The site on the hydrogenase maturation factor HypA mixes nonpolar and acidic chemistry. Its helices present M4, I6, F46 and L51 among the carboxylates of E3, D8 and E42, with a loop carrying T37, E38 and Q40 alongside. An antibody Fv must cover the hydrocarbon while accommodating the charges. All structures and binding effects described here are computed predictions, not measurements.

Target sequence: MHEMGICDGILSASLDAAAKENATRVNSIDVTIGDLTEIQGEALQFAFGVLTKDTIAENAVLNITTVSALSRCADCAAEFSHGRFDAKCPECGSYMCELLQGRELRVDAIDID

Starting Fv: VH: QVQLQESGPGLVKPSQTLSLSCTVSGGSISSGLSDLSWIRQYPGKGLEWIGYIFTSGRTYYNPSLKSRITISQHTSENQFSLKLNSVTVADTAVYYCARSWFDEETGEVSEIWGQGTMVTVSS VL: QSVLTQPPSASGSPGQSVTISCTGTSSDVGKLKFVSWYQHHPGKAPKLIISETSKRPSGVPDRFSGSKSGNTASLTVSGLQAEDEAEYYCSSVLGADKYVFGGGTKLTVL

Co-folded model of the target and the binder:
Amino acid sequence: MHEMGICDGILSASLDAAAKENATRVNSIDVTIGDLTEIQGEALQFAFGVLTKDTIAENAVLNITTVSALSRCADCAAEFSHGRFDAKCPECGSYMCELLQGRELRVDAIDID
Amino acid sequence: QVQLQESGPGLVKPSQTLSLSCTVSGGSISSGLSDLSWIRQYPGKGLEWIGYIFTSGRTYYNPSLKSRITISQHTSENQFSLKLNSVTVADTAVYYCARSWFDEETGEVSEIWGQGTMVTVSS
Amino acid sequence: QSVLTQPPSASGSPGQSVTISCTGTSSDVGKLKFVSWYQHHPGKAPKLIISETSKRPSGVPDRFSGSKSGNTASLTVSGLQAEDEAEYYCSSVLGADKYVFGGGTKLTVL
């Protein structure tokens, strides 16, 4: 299950940060995931429950924030939300668009003891 | 294009250690969030997961093999390895390596297997 | 026996649809959450064709589809072609150290 490697990355970054603060427990981890990553939140939650067992993050809450894809048209400067396959500016019809957000995969914060 | 290739001896004597390498080409094993796996198949039987190692270095092994397995990554050589101690004829199988990772360029999870290497355990 | 049960064989004629099942068969398996499907032509690398029960990786034809109902996952191959003749395996992660495969289904294209 490929979400295991993604979740291991999140957990390892969080545990490293907790260790630098001499934490004894991780209570929650906040992550931001862009819509264009197509990572299913339920699959990530399942992997997290599996991988946190026997760590200081066991029973920690994984809080997932999803970020919509947002692009800017190079021809008319319109900003618009879109899906994975919607490459066209809705204002002027241009395909010359720059992705501003939607591919994020990051740990934003951890709550520790 | 990411590709994986298993390498190692095709014949191993009982009680010896089986050592296999997996070479990754077309991408770094340390890039992305990935797991690196070993799987085997005895002819006439299904696939059996041996274990995996994550980018963090954390390992998990199949409990039936755990006391005999070591999986390691060798990032400077873009390889990862399997050692299986104290082999018997029951360890005769085709051995596969596999990599599953998040591809930052496509925004997709990718999984690629090697084509396998036959290992026979015989006197 | 495998904790994931598949039929040992399946067959169909070109252009038809075939469905292969994968069922958790032990009380210790619990409820299947996410199932992957692999296509394996002997002598070649196995190929992931369905992940997360129903997600098709890039480059996999849309005639391959996956679903799950209760404790049974299904792989459907529509518009059957000669190159679809292969072995098909389901798999699931049941724990950090428990990654299991079904026994495999040999699909024959008549």

Numbering is sequential along each chain. Antibody residues are marked VH or VL, and unmarked residues belong to HypA. The baseline is the best design so far.

## Trial 1

VH S34A/VL F34H is predicted to bind much more weakly than the baseline. VH 34, in CDR-H1, only grazes G5 either way. In CDR-L1, VL F34 lies against M1, E42, A43 and F46, whereas histidine retains only A43 and F46. The smaller, more polar ring is the likelier cause, although it is not tested alone.

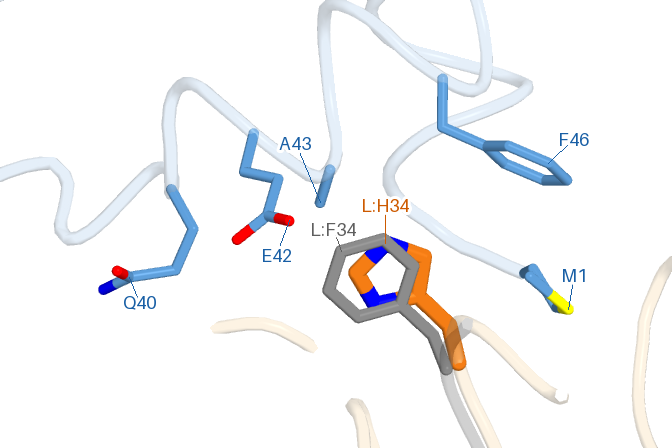
VL F34H near M1, E42, A43 and F46, with the old side chain gray, the new one orange and target residues blue. Here and below, any dashes link polar atoms that lie close in one sampled model; a bond that most other predictions lack is treated as absent in the text.

## Trial 2

VH L33I/S56H is a probable impairment of modelled binding. The isoleucine keeps I6 and trades G9 for G5 and L105. In CDR-H2, the histidine rests on S12 but forfeits the serine's hydrogen bonds to D8, plausibly leaving that carboxylate less well satisfied.

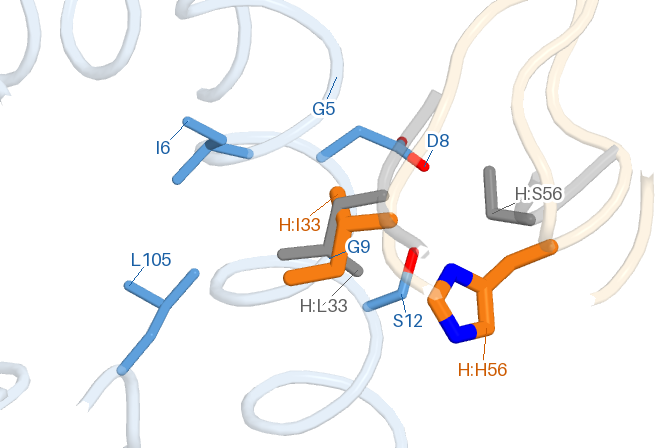
VH L33I/S56H with G5, I6, D8, G9, S12 and L105.

## Trial 3

Relative to the baseline, VH S34P/VL V93A seems to leave predicted complex formation unaffected. The proline still just reaches G5. In CDR-L3, alanine gives up the valine's packing on M1 and M4 and only brushes M4 and F46, suggesting that this packing is dispensable.

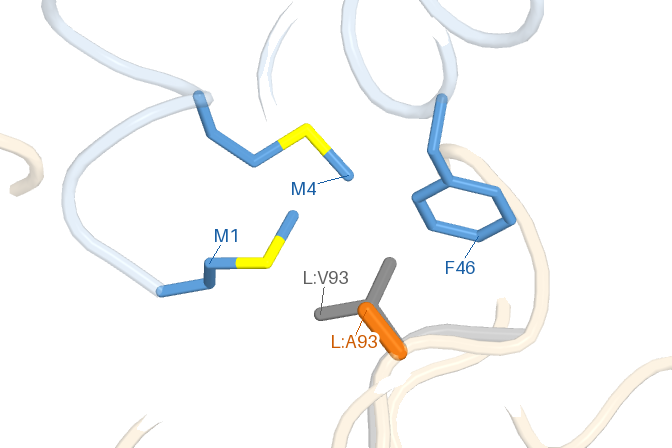
VL V93A with M1, M4 and F46.

## Trial 4

Carrying VL F34H/V93F, the Fv is expected to bind far more weakly than the baseline. The histidine now packs only against A43, while VL F93 meets M4 and F46. A ring on F46 from CDR-L3 apparently cannot replace the one from CDR-L1, and may itself be harmful.

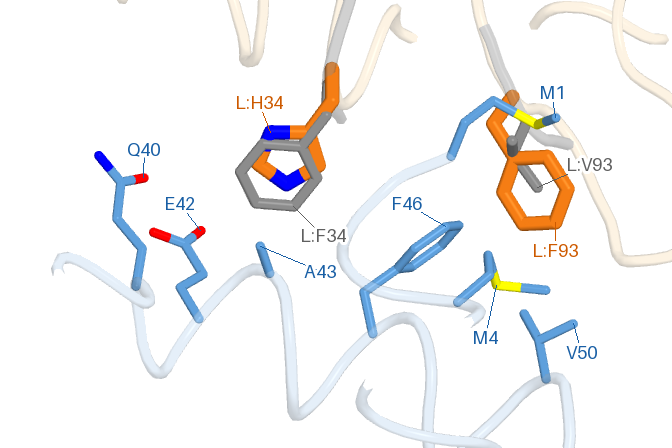
VL F34H/V93F with M1, M4, E42, A43 and F46.

## Trial 5

VL K33P/G95S is equivalent to the baseline in predicted binding. Proline lies against F46 as the lysine does, so this CDR-L1 contact probably needs hydrocarbon rather than charge. VL 95, in CDR-L3, stays at the fringe of V50, and VL F34 loses M1 without evident cost.

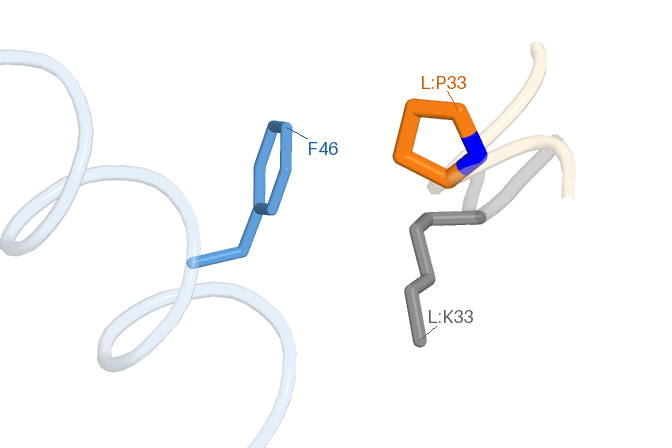
VL K33P beside F46.

## Trial 6

VH L33N/F102L is a probable improvement in computed binding and becomes the baseline. The asparagine keeps I6 but leaves G9. In CDR-H3, leucine covers I6, T37 and L105, just as phenylalanine does. Elsewhere, VH R58 gains a hydrogen bond to S12, and VL E52 exchanges its contact with H2 for backbone hydrogen bonds with Q40. The smaller residues may let the Fv seat differently, but neither can be credited alone.

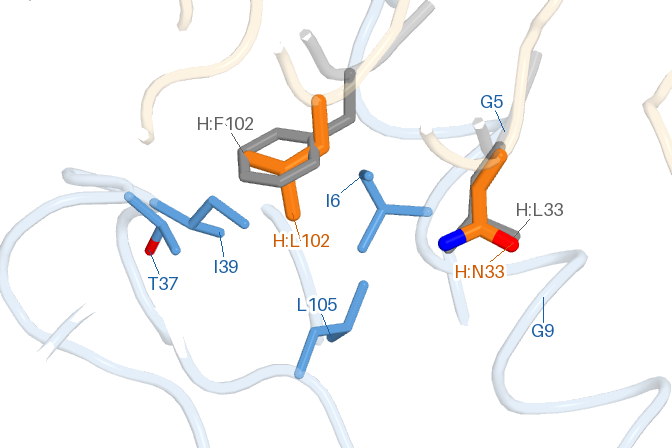
VH L33N/F102L with G5, I6, G9, T37 and L105.

## Trial 7

VH L102F/VL K55R seems to leave predicted complex formation unchanged. The restored ring reaches T37 and L105 but misses I6. In CDR-L2, arginine forms a salt bridge with E38 in place of the lysine's packing and hydrogen bond to its backbone, while VL E52 loses its hydrogen bonds with Q40. Gains and losses may cancel.

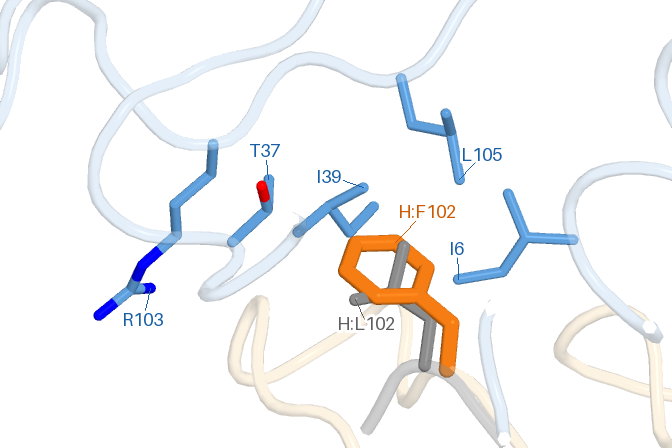
VH L102F with I6, T37 and L105.

## Trial 8

With VH G32L/F54P, the Fv is probably a weaker binder than the baseline, as modelled. VH 32 makes no consistent contact in either form. VH F54, in CDR-H2, spans M4, G5, D8 and L51, but proline reaches only D8. Uncovering this largely nonpolar patch likely outweighs new CDR-H3 backbone hydrogen bonds to E38.

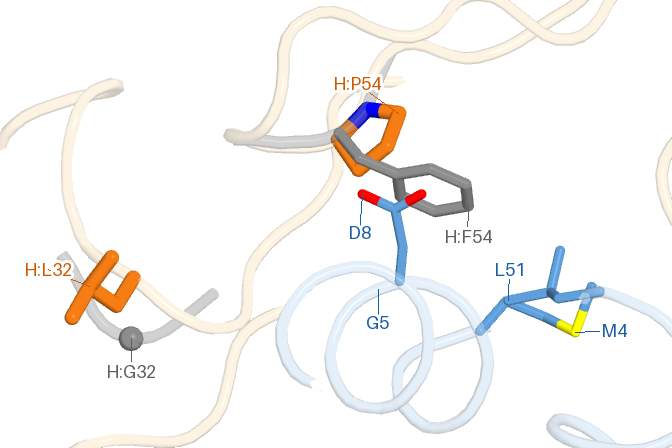
VH G32L/F54P with M4, G5, D8 and L51.

## Trial 9

VH N33V/VL V93F is predicted to be a much weaker binder than the baseline. The valine adds G5 to the I6 contact, and the phenylalanine extends from M4 to E3, F46, A47 and V50. Added contact does not explain the loss. Since both designs with VL F93 fare very poorly, the ring may be too bulky here.

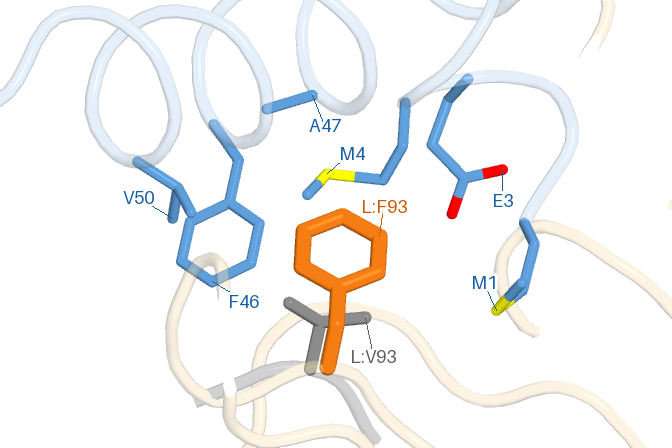
VL V93F with E3, M4, F46, A47 and V50.

## Trial 10

VH N33V/L102Y probably impairs predicted binding. The valine again touches G5 and I6, and tyrosine keeps the leucine's partners, I6, T37 and L105. VL E52 loses a hydrogen bond to the Q40 backbone, but the contacts otherwise offer little explanation, and either change could be responsible.

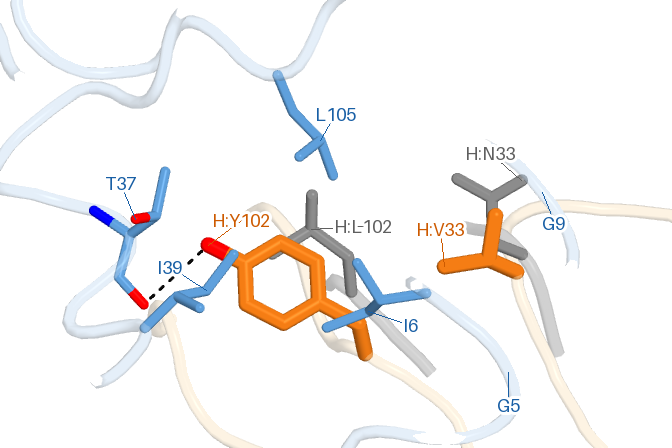
VH N33V/L102Y with G5, I6, T37 and L105.

## Trial 11

Relative to the baseline, VH V109G seems to favor predicted complex formation, and it is carried forward. This CDR-H3 position gives up packing on H2, and the backbones of VH G109 and VH G107 now hydrogen-bond to E38. VH E108 also stops crowding the like charge of E38. Removing the side chain plausibly lets the two loops settle together.

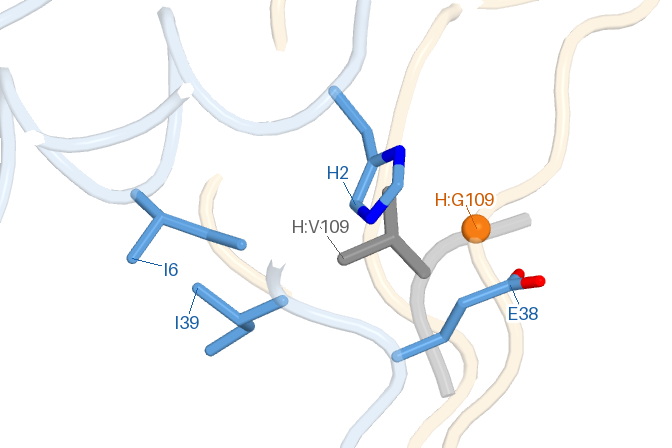
VH V109G with H2, I6, E38 and I39.

## Trial 12

Carrying VH L102V, the Fv is expected to bind no differently from the baseline. The shorter side chain keeps I6 and trades T37 for H2, while VH E108 again approaches E38. The position appears to tolerate nonpolar residues of different sizes.

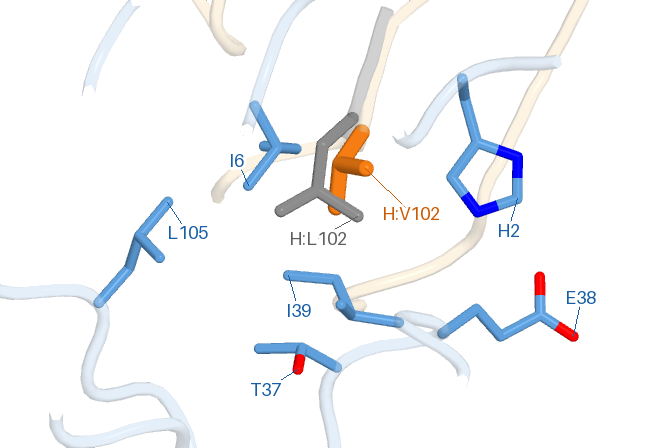
VH L102V with H2, I6 and T37.

## Trial 13

VH F54L/VL F34W is weaker than the baseline in predicted binding. The leucine retains M4, D8 and L51 but loses G5. The tryptophan keeps E42, A43 and F46, drops M1 and hydrogen-bonds to Q40. VH N33 and VL K33 lose their packing on I6 and F46, respectively, so an altered fit may outweigh the new polar contacts.

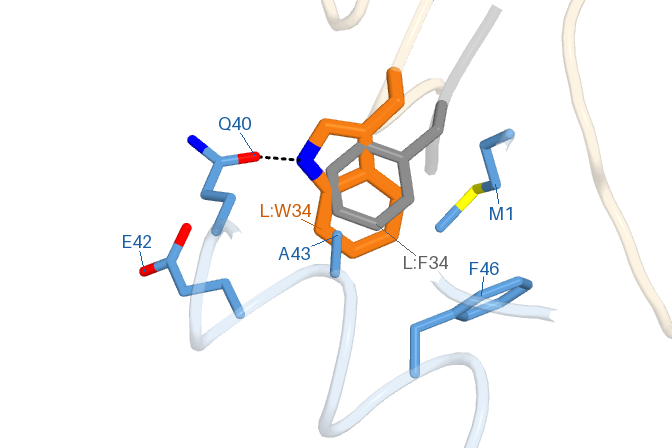
VL F34W with M1, Q40, E42, A43 and F46.

## Trial 14

VH E105N makes probably no difference to modelled binding. This CDR-H3 residue hydrogen-bonds to R103 through its backbone in both forms, which may explain why its charge matters little. The bond from VH R58 to S12 disappears without apparent penalty.

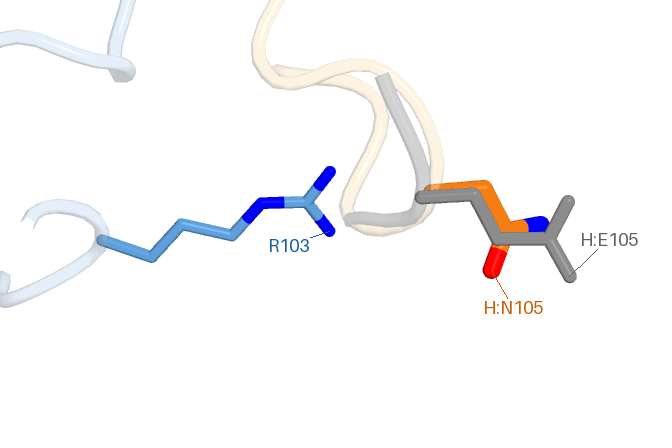
VH E105N beside R103.

## Trial 15

Relative to the baseline, VH F54Y/VL E52F seems to disfavor predicted complex formation. The tyrosine keeps M4, G5 and D8 but loses L51, perhaps because its hydroxyl suits that nonpolar edge poorly. In CDR-L2, phenylalanine removes a like charge near E3 and lies against Q40, E42 and A43. Any benefit from this is insufficient, and the two effects cannot be separated.

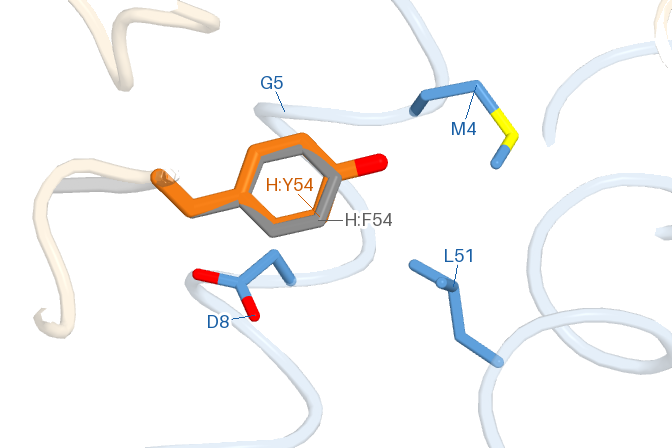
VH F54Y with M4, G5, D8 and L51.

## Trial 16

With VH S56T/G109I, the Fv is probably a weaker binder than the baseline, by prediction. The threonine preserves the D8 hydrogen bond and adds packing on D8 and S12. The isoleucine keeps the backbone bond to E38 and contacts H2, E3, I6, E38 and I39. However, VH E108 returns toward E38 and VH F54 loses L51. As with valine, bulk at VH 109 may hold the loop in a less favorable position.

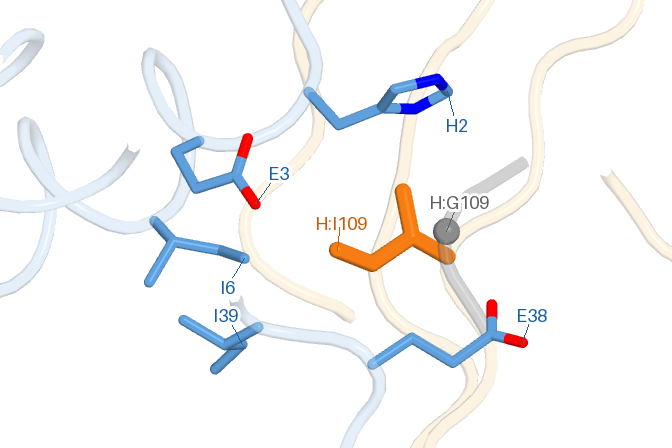
VH G109I with H2, E3, I6, E38 and I39.

## The resulting design and what the site favors

The best design carries VH L33N/F102L/V109G, from trials 6 and 11. It is predicted to bind far better than the starting Fv, with a confidently modelled interface.

Final Fv: VH: QVQLQESGPGLVKPSQTLSLSCTVSGGSISSGNSDLSWIRQYPGKGLEWIGYIFTSGRTYYNPSLKSRITISQHTSENQFSLKLNSVTVADTAVYYCARSWLDEETGEGSEIWGQGTMVTVSS VL: QSVLTQPPSASGSPGQSVTISCTGTSSDVGKLKFVSWYQHHPGKAPKLIISETSKRPSGVPDRFSGSKSGNTASLTVSGLQAEDEAEYYCSSVLGADKYVFGGGTKLTVL

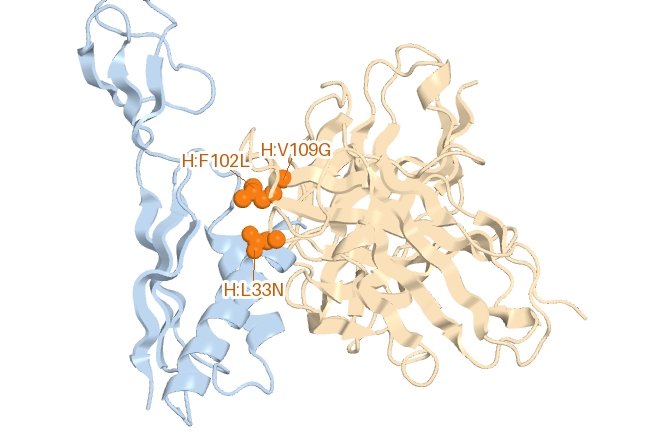
The whole final complex, with HypA pale blue, the Fv pale orange and side chains that differ from the start as orange spheres.

The predictions favor two phenylalanines on the helices, VH F54 over M4, G5, D8 and L51, and VL F34 over E42, A43 and F46. Every design replacing either ranks lower, although each also carries a second change. D8 appears best served by the small hydrogen-bond donor VH S56 and a salt bridge from VH R58.

Along the target loop, the predictions favor backbone hydrogen bonds from CDR-H3 to E38, with VL K55 supplying the opposite charge. Glycine at VH 109 is the only gain traced to a single change. Near I6, they favor asparagine at VH 33 together with leucine or valine at VH 102. VL K33 and VH E105 appear replaceable.

The features to avoid, on this evidence, are a large ring at VL 93, histidine at VL 34 or VH 56, and branched bulk at VH 109. Additional packing alone is a poor guide to predicted affinity at this site.